Predicted binding determinants of a helical minibinder against a TIGR01244 family sulfur transferase

The target was a TIGR01244 family sulfur transferase from Alteromonas, possibly one domain of a longer protein. The binder was a 75-residue helical minibinder. Structures and changes in binding alike, whether gains, losses or neutral results, were computed estimates, not laboratory measurements.

Target sequence: MEPKKLSSSMTVSPQISASDVKKIKALGYTVIICNRPDNESEDQVNFDVIKKIANTEEIDAIYQPVIAGKISSTDITTFKSILEKASGPVFAYCRTGNRSETLWSQATSHENRG
Starting binder sequence: LKRLFERLLKKYGFSPKAQEMLINAYDDQPLKPNKKGVEKIVKEAKYFYENRDPNMSDFNILQKIYQIIEKVIKQ

The site on the target combined loops and helices. The loops supplied E40 and S41, the stretch A68 to I71, and C94 to T96; the helices supplied I76, N98, R99, T102 and Q106. It was therefore a mixed surface, with positive charge at R95, R99 and K70, negative charge at E40, and a less polar patch around I71 and I76.

The starting binder met this surface in two places. At the end of its helix 2, the backbone of D27 hydrogen-bonded to target R95, while D28 packed against T96 and formed a salt bridge with R99. In the loop that followed, P30 lay against target E40, and K32 sat near R95, a pairing of like charges. On helix 4, F59 packed among target I71, I76, T102 and Q106. Y66 packed on A68 and G69 and hydrogen-bonded to N98, and the side chains of Q63 and Q67 hydrogen-bonded to the backbone of the 69 to 71 loop.

Each mutant below carried one replacement and was compared with the template, meaning the best design so far. A replacement entered the template only if it was predicted to improve binding.

Mutant 1. The D28→H variant, set against the template, was predicted to be a much weaker binder of the target. D28, at the end of helix 2, had packed on target T96 and paired its negative charge with R99. With histidine there, the model gave no pose reliable enough to show new contacts. The likely reason is the loss of the negative charge facing R99. The template kept D28.

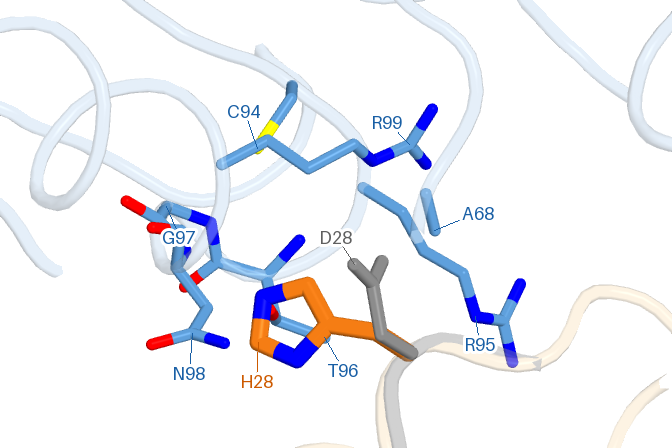
Close-up of D28→H laid onto the earlier design's pose, with the old side chain in gray, the new one in orange and target residues, including T96, N98 and R99, in blue. In every panel, a dashed line is a polar contact in that particular model; some don't hold up in repeat predictions, and the text doesn't count them.

Mutant 2. When F59→S was put into the binder, predicted affinity for the target fell steeply. F59 on helix 4 had filled the space between target I71, I76, T102 and Q106. No trustworthy pose was obtained for the serine mutant. Serine is small and polar, so it probably could not replace the broad nonpolar surface of the phenylalanine ring. F59 stayed in the template.

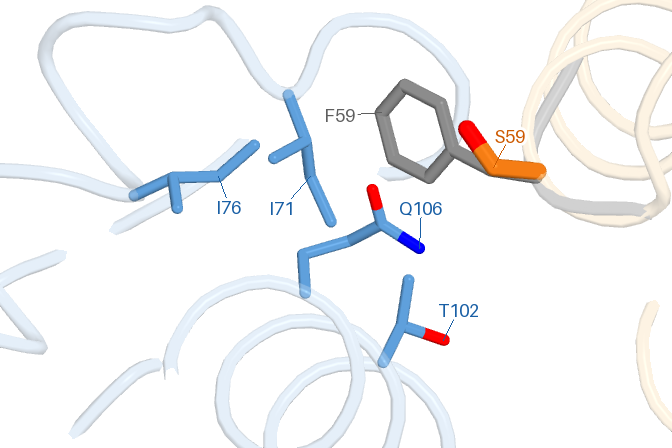
Close-up of F59→S laid onto the earlier design's pose, with target I71, I76, T102 and Q106.

Mutant 3. The P30→E mutation was predicted to compromise affinity for the target severely. P30, in the loop after helix 2, had rested against target E40. The model did not settle on a dependable arrangement for the glutamate mutant, so its contacts could not be read. One plausible cause is the loss of proline's compact, conformationally restricted ring. The template was unchanged.

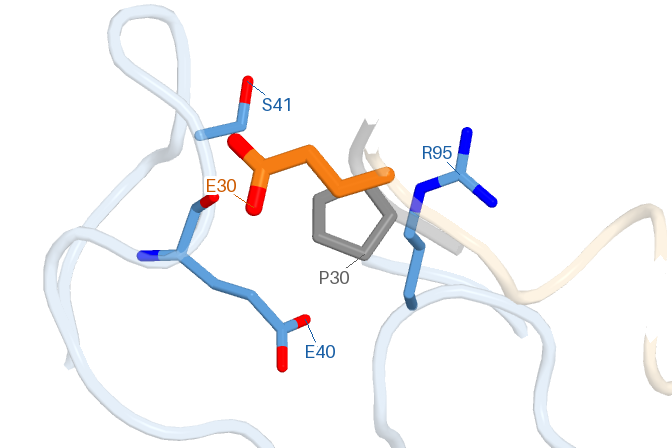
Close-up of P30→E, with target E40, S41 and R95.

Mutant 4. Within the binder, the F59→V change was predicted to decrease affinity for the target by a large margin. Valine is nonpolar, as phenylalanine is, but much smaller and without an aromatic ring. The modelled pose was again too uncertain to interpret. Nonpolar character alone was apparently not enough beside target I71, I76, T102 and Q106; size probably mattered too. The template retained F59.

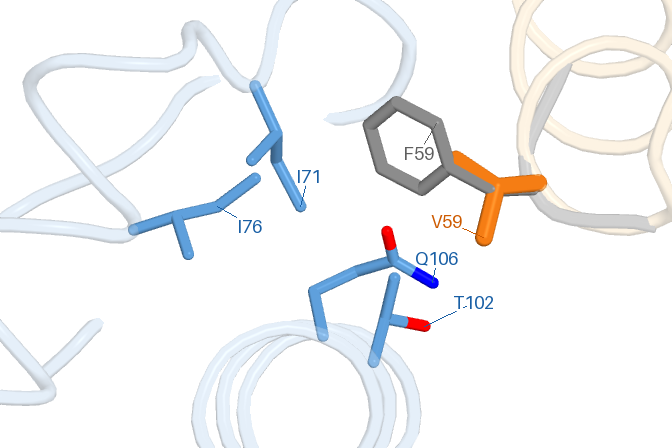
Close-up of F59→V laid onto the earlier design's pose, with target I71, I76, T102 and Q106.

Mutant 5. The D27→W variant, set against the template, was predicted to be a weaker binder of the target, though the drop was not among the large ones. The backbone hydrogen bond from position 27 to target R95 survived, and the tryptophan side chain gained packing on T96. The contacts therefore do not explain the decline. Removing a negative charge close to R95 may have contributed. D27 was kept.

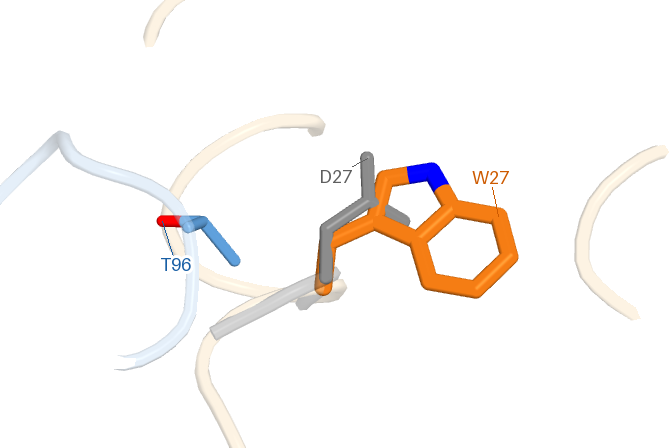
Close-up of D27→W, with target T96.

Mutant 6. When L62→R was put into the binder, predicted affinity for the target dropped sharply. L62, on helix 4, had made only marginal contact with target N98 and T102. The arginine mutant yielded no pose firm enough to reveal what replaced that contact. A positive charge may have been unwelcome here, since target R99 lies next to N98 in the chain. The template went forward with L62.

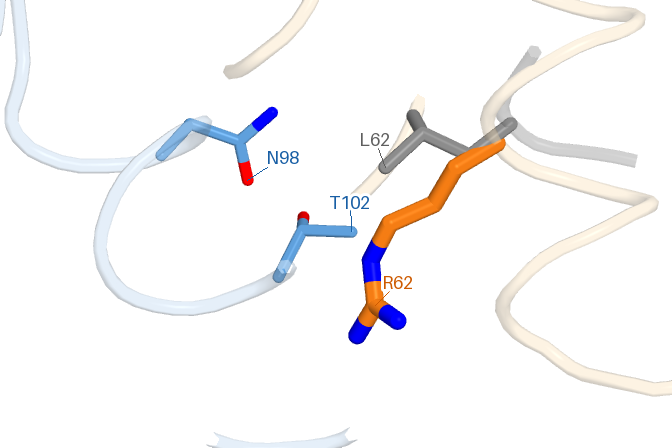
Close-up of L62→R, with target N98 and T102.

Mutant 7. The P30→L mutation was predicted to compromise affinity for the target greatly. Leucine still packed on target E40 and also reached R95. Elsewhere, the backbones of N24 and D28 gained hydrogen bonds to N98 and R95, and D28 gained one to T96. Against that, D28 lost its packing on T96 and its salt bridge with R99, and Y66 lost its hydrogen bond to N98. The better local packing evidently did not compensate for these losses. P30 remained.

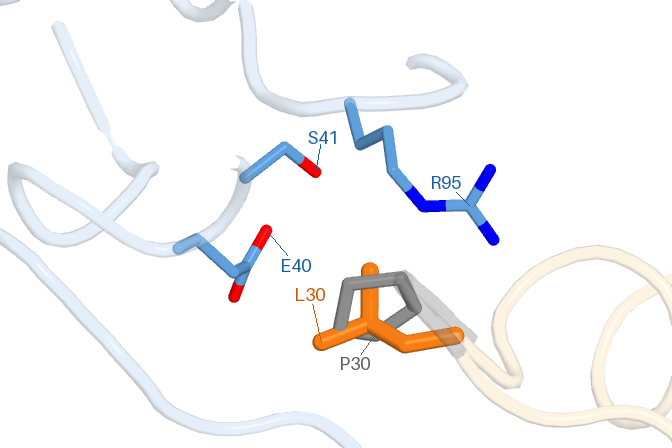
Close-up of P30→L, with target E40, S41 and R95.

Mutant 8. Within the binder, the Q29→Y change was predicted to increase affinity for the target. Q29, in the loop beside D28, had only grazed target R95; the tyrosine made similarly light contact with A68 and R95. The clearer differences were at D28, whose side chain gained hydrogen bonds to T96, including its backbone, and packing on N98. The benefit may thus have been indirect, through a better-placed D28. Y29 entered the template.

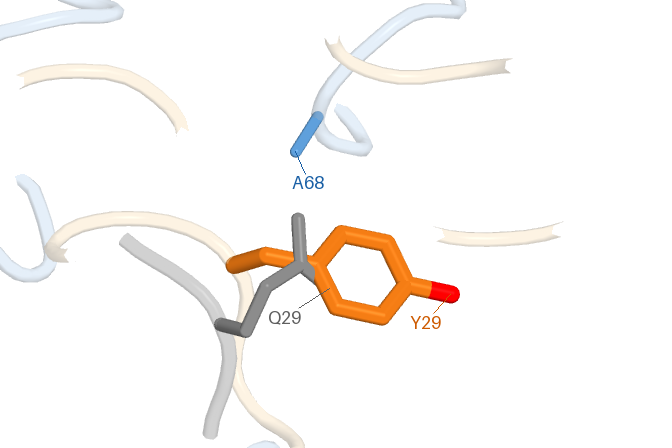
Close-up of Q29→Y, with target A68.

Mutant 9. The P54→K variant, set against the Y29 template, was predicted to be an equivalent binder of the target. Position 54 lies in a loop that had no lasting contact with the target, and lysine made none either. A neutral result is what one would expect from a site away from the interface. The replacement was not adopted.

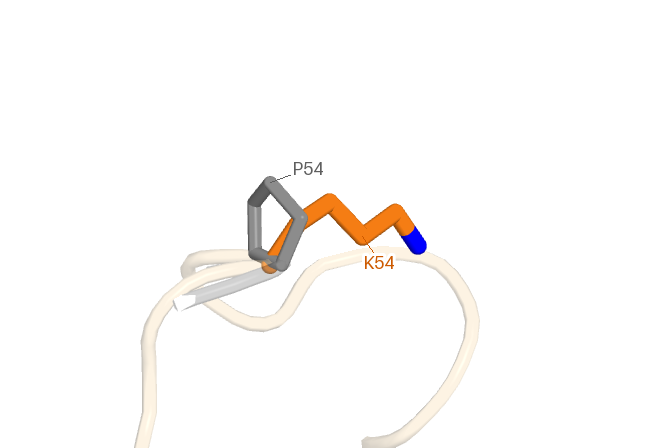
Close-up of P54→K, with no target residue close enough to be drawn.

Mutant 10. When F59→Y was put into the binder, predicted affinity for the target fell heavily. Tyrosine keeps the aromatic ring and adds a hydroxyl group. Even so, no convincing pose emerged, and the template's packing on target I71, I76, T102 and Q106 could not be confirmed. The added polar group was probably poorly tolerated in this contact. F59 was retained.

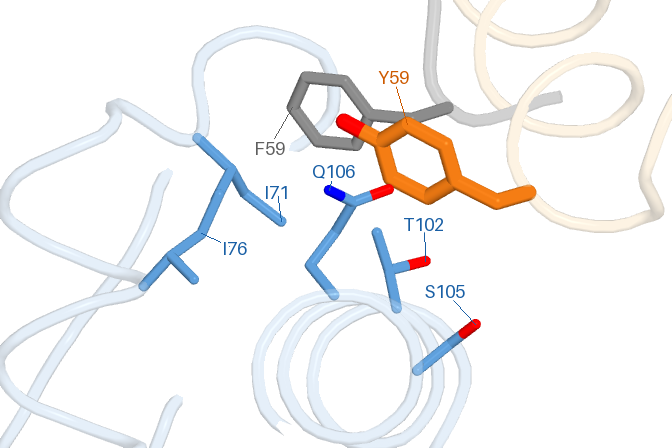
Close-up of F59→Y, with target I71, I76, T102, S105 and Q106.

Mutant 11. The E70→D mutation was predicted to compromise affinity for the target, a clear but not drastic loss. In the template, binder E70 near the end of helix 4 formed a salt bridge with target K70. Aspartate carries the same charge on a shorter side chain, and it held no stable contact with the target. The shorter reach probably cost the salt bridge. E70 stayed.

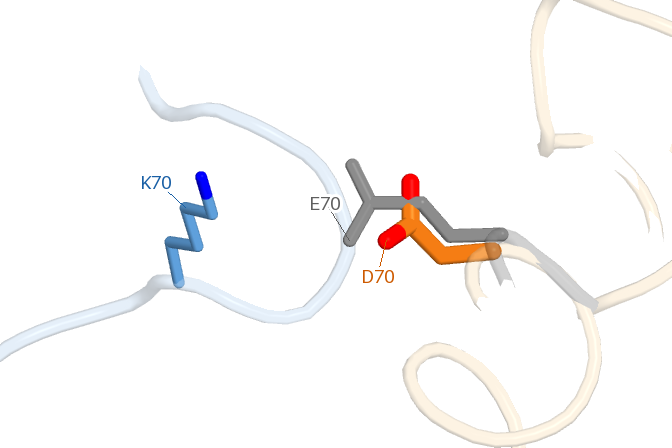
Close-up of E70→D, with target K70.

Mutant 12. Within the binder, the F59→L change was predicted to decrease affinity for the target strongly. This mutant did give readable contacts: leucine packed only on target Q106, having lost I71, I76 and T102. The side chain of D28 also lost its hydrogen bond to the backbone of T96. Leucine is nonpolar but lacks the flat, wide ring, which probably accounts for the reduced packing. The template still carried F59.

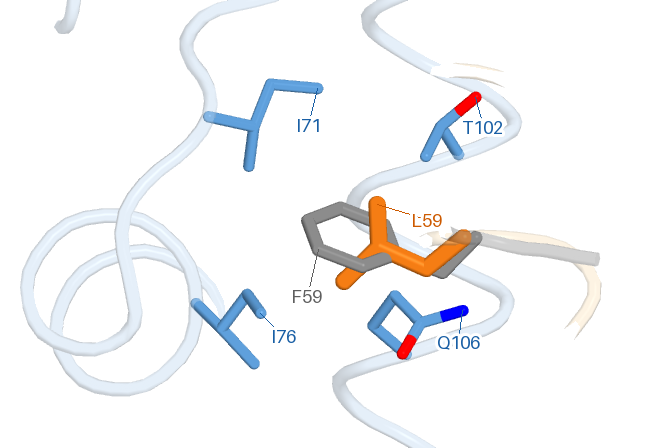
Close-up of F59→L, with target I71, I76, T102 and Q106.

Mutant 13. The P30→R variant, set against the template, was predicted to be a far weaker binder of the target. Arginine placed a positive charge near target E40, where attraction might have been hoped for, but the pose was too doubtful to show any. Glutamate, leucine and arginine thus all failed in the predictions, which points to proline's restricted shape more than to charge. P30 was kept.

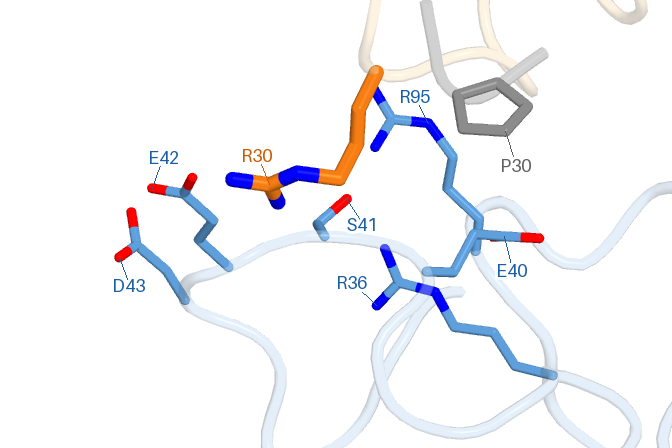
Close-up of P30→R laid onto the earlier design's pose, with target R36, E40, S41, E42, D43 and R95.

Mutant 14. When N24→A was put into the binder, predicted affinity for the target held. N24, on helix 2, had only brushed target N98, and alanine did the same. The polar side chain apparently contributed little at this position. The replacement was set aside, and N24 remained.

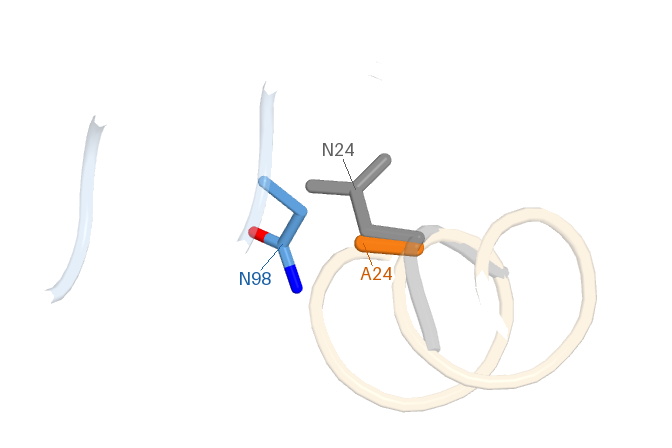
Close-up of N24→A, with target N98.

Mutant 15. The F59→Q mutation was predicted to compromise affinity for the target profoundly. Glutamine is longer than serine or valine, but it is polar and has no ring. The model again offered no secure pose. Length without a nonpolar aromatic surface was seemingly no substitute against target I71, I76, T102 and Q106. F59 was left in place.

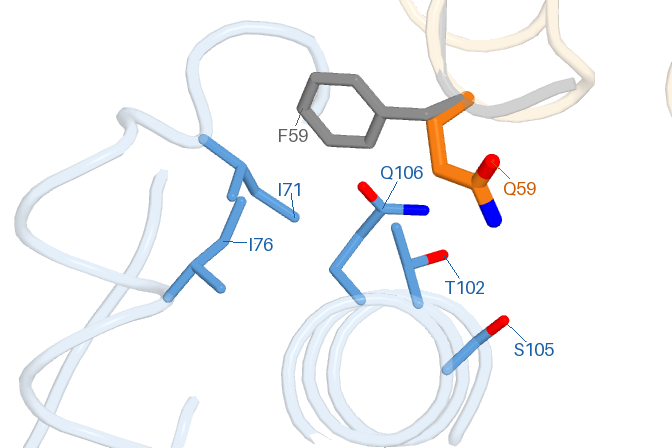
Close-up of F59→Q laid onto the earlier design's pose, with target I71, I76, T102, S105 and Q106.

Mutant 16. Within the binder, the Y66→Q change was predicted to decrease affinity for the target markedly. Y66 on helix 4 had packed on target A68 and G69 while hydrogen-bonding to N98. Glutamine can hydrogen-bond but has no aromatic ring, and its pose could not be trusted. Loss of the ring's packing surface is the likeliest cause. The template kept Y66.

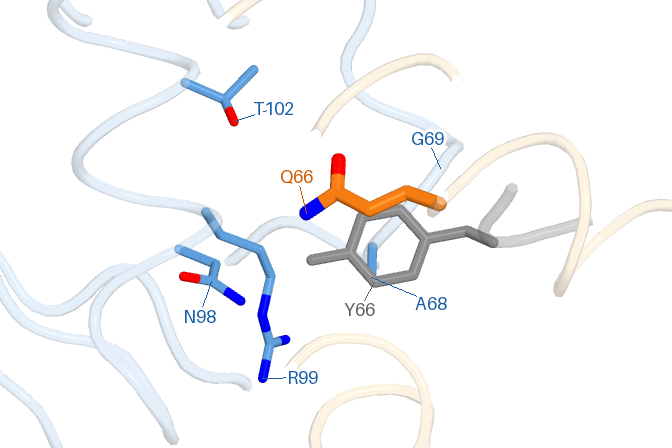
Close-up of Y66→Q, with target A68, G69, N98, R99 and T102.

Mutant 17. The K64→L variant, set against the template, was predicted to be a stronger binder of the target. Neither lysine nor leucine at this helix 4 position had a lasting contact with the target. The one recorded gain was at Q67, whose side chain hydrogen-bonded to the backbone of target G69. How a replacement at position 64 would bring this about is not clear from the contacts. L64 joined Y29 in the template.

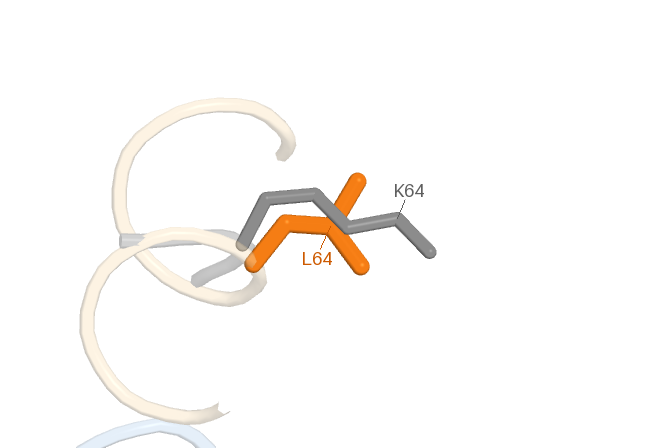
Close-up of K64→L, with no target residue close enough to be drawn.

Mutant 18. When L62→E was put into the binder, predicted affinity for the target rose. In the template, L62 had packed on target T102. Glutamate kept that packing and added hydrogen bonds to N98 and T102. A side chain able to hydrogen-bond probably suited these two polar residues better than leucine did. E62 was carried forward with Y29 and L64.

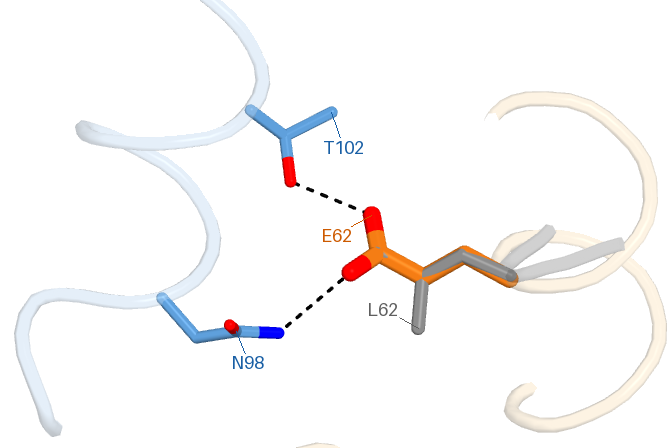
Close-up of L62→E, with target N98 and T102.

The best design overall was therefore the starting binder with Q29→Y, K64→L and L62→E, and it was predicted to bind far better than the start.

Final binder sequence: LKRLFERLLKKYGFSPKAQEMLINAYDDYPLKPNKKGVEKIVKEAKYFYENRDPNMSDFNIEQLIYQIIEKVIKQ

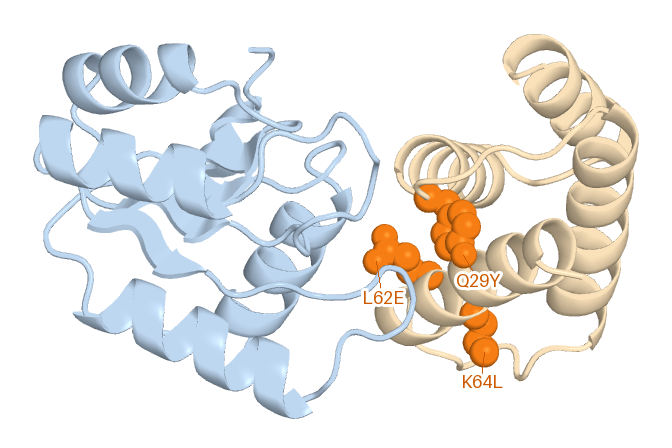
The whole final complex, with the target in pale blue, the binder in pale orange and the side chains that differ from the start as orange spheres.

What this target wants from a binder

The predictions favored a nonpolar aromatic anchor, a correctly placed negative charge, and a helix edge able to hydrogen-bond. The firmest lesson concerned binder F59, which faces target I71, I76, T102 and Q106. Serine, valine, tyrosine, leucine and glutamine were all predicted to be much worse, so phenylalanine should be kept, and smaller, polar or hydroxylated substitutes avoided. P30, beside target E40, was similarly intolerant: acidic, nonpolar and basic replacements all failed in the predictions.

Binder D28 should keep its negative charge for target R99 and its hydrogen bonds to T96, although only histidine was tried there. D27 was also better left as aspartate than changed to tryptophan. Y66 appeared to need its aromatic ring against A68 and G69, on the evidence of one replacement. At position 62, facing N98 and T102, glutamate was favored over leucine, and arginine was strongly disfavored. At position 70, glutamate was long enough to reach target K70, whereas aspartate was not.

The gains from Y29 and L64 came with little or no direct contact, so their causes remain uncertain. Positions 24 and 54 appeared tolerant of the single changes tried. The hydrogen bonds from Q63 and Q67 to the target's 69 to 71 loop seem worth preserving, and K32 remains a like-charge neighbor of R95, but none of these three positions was tested.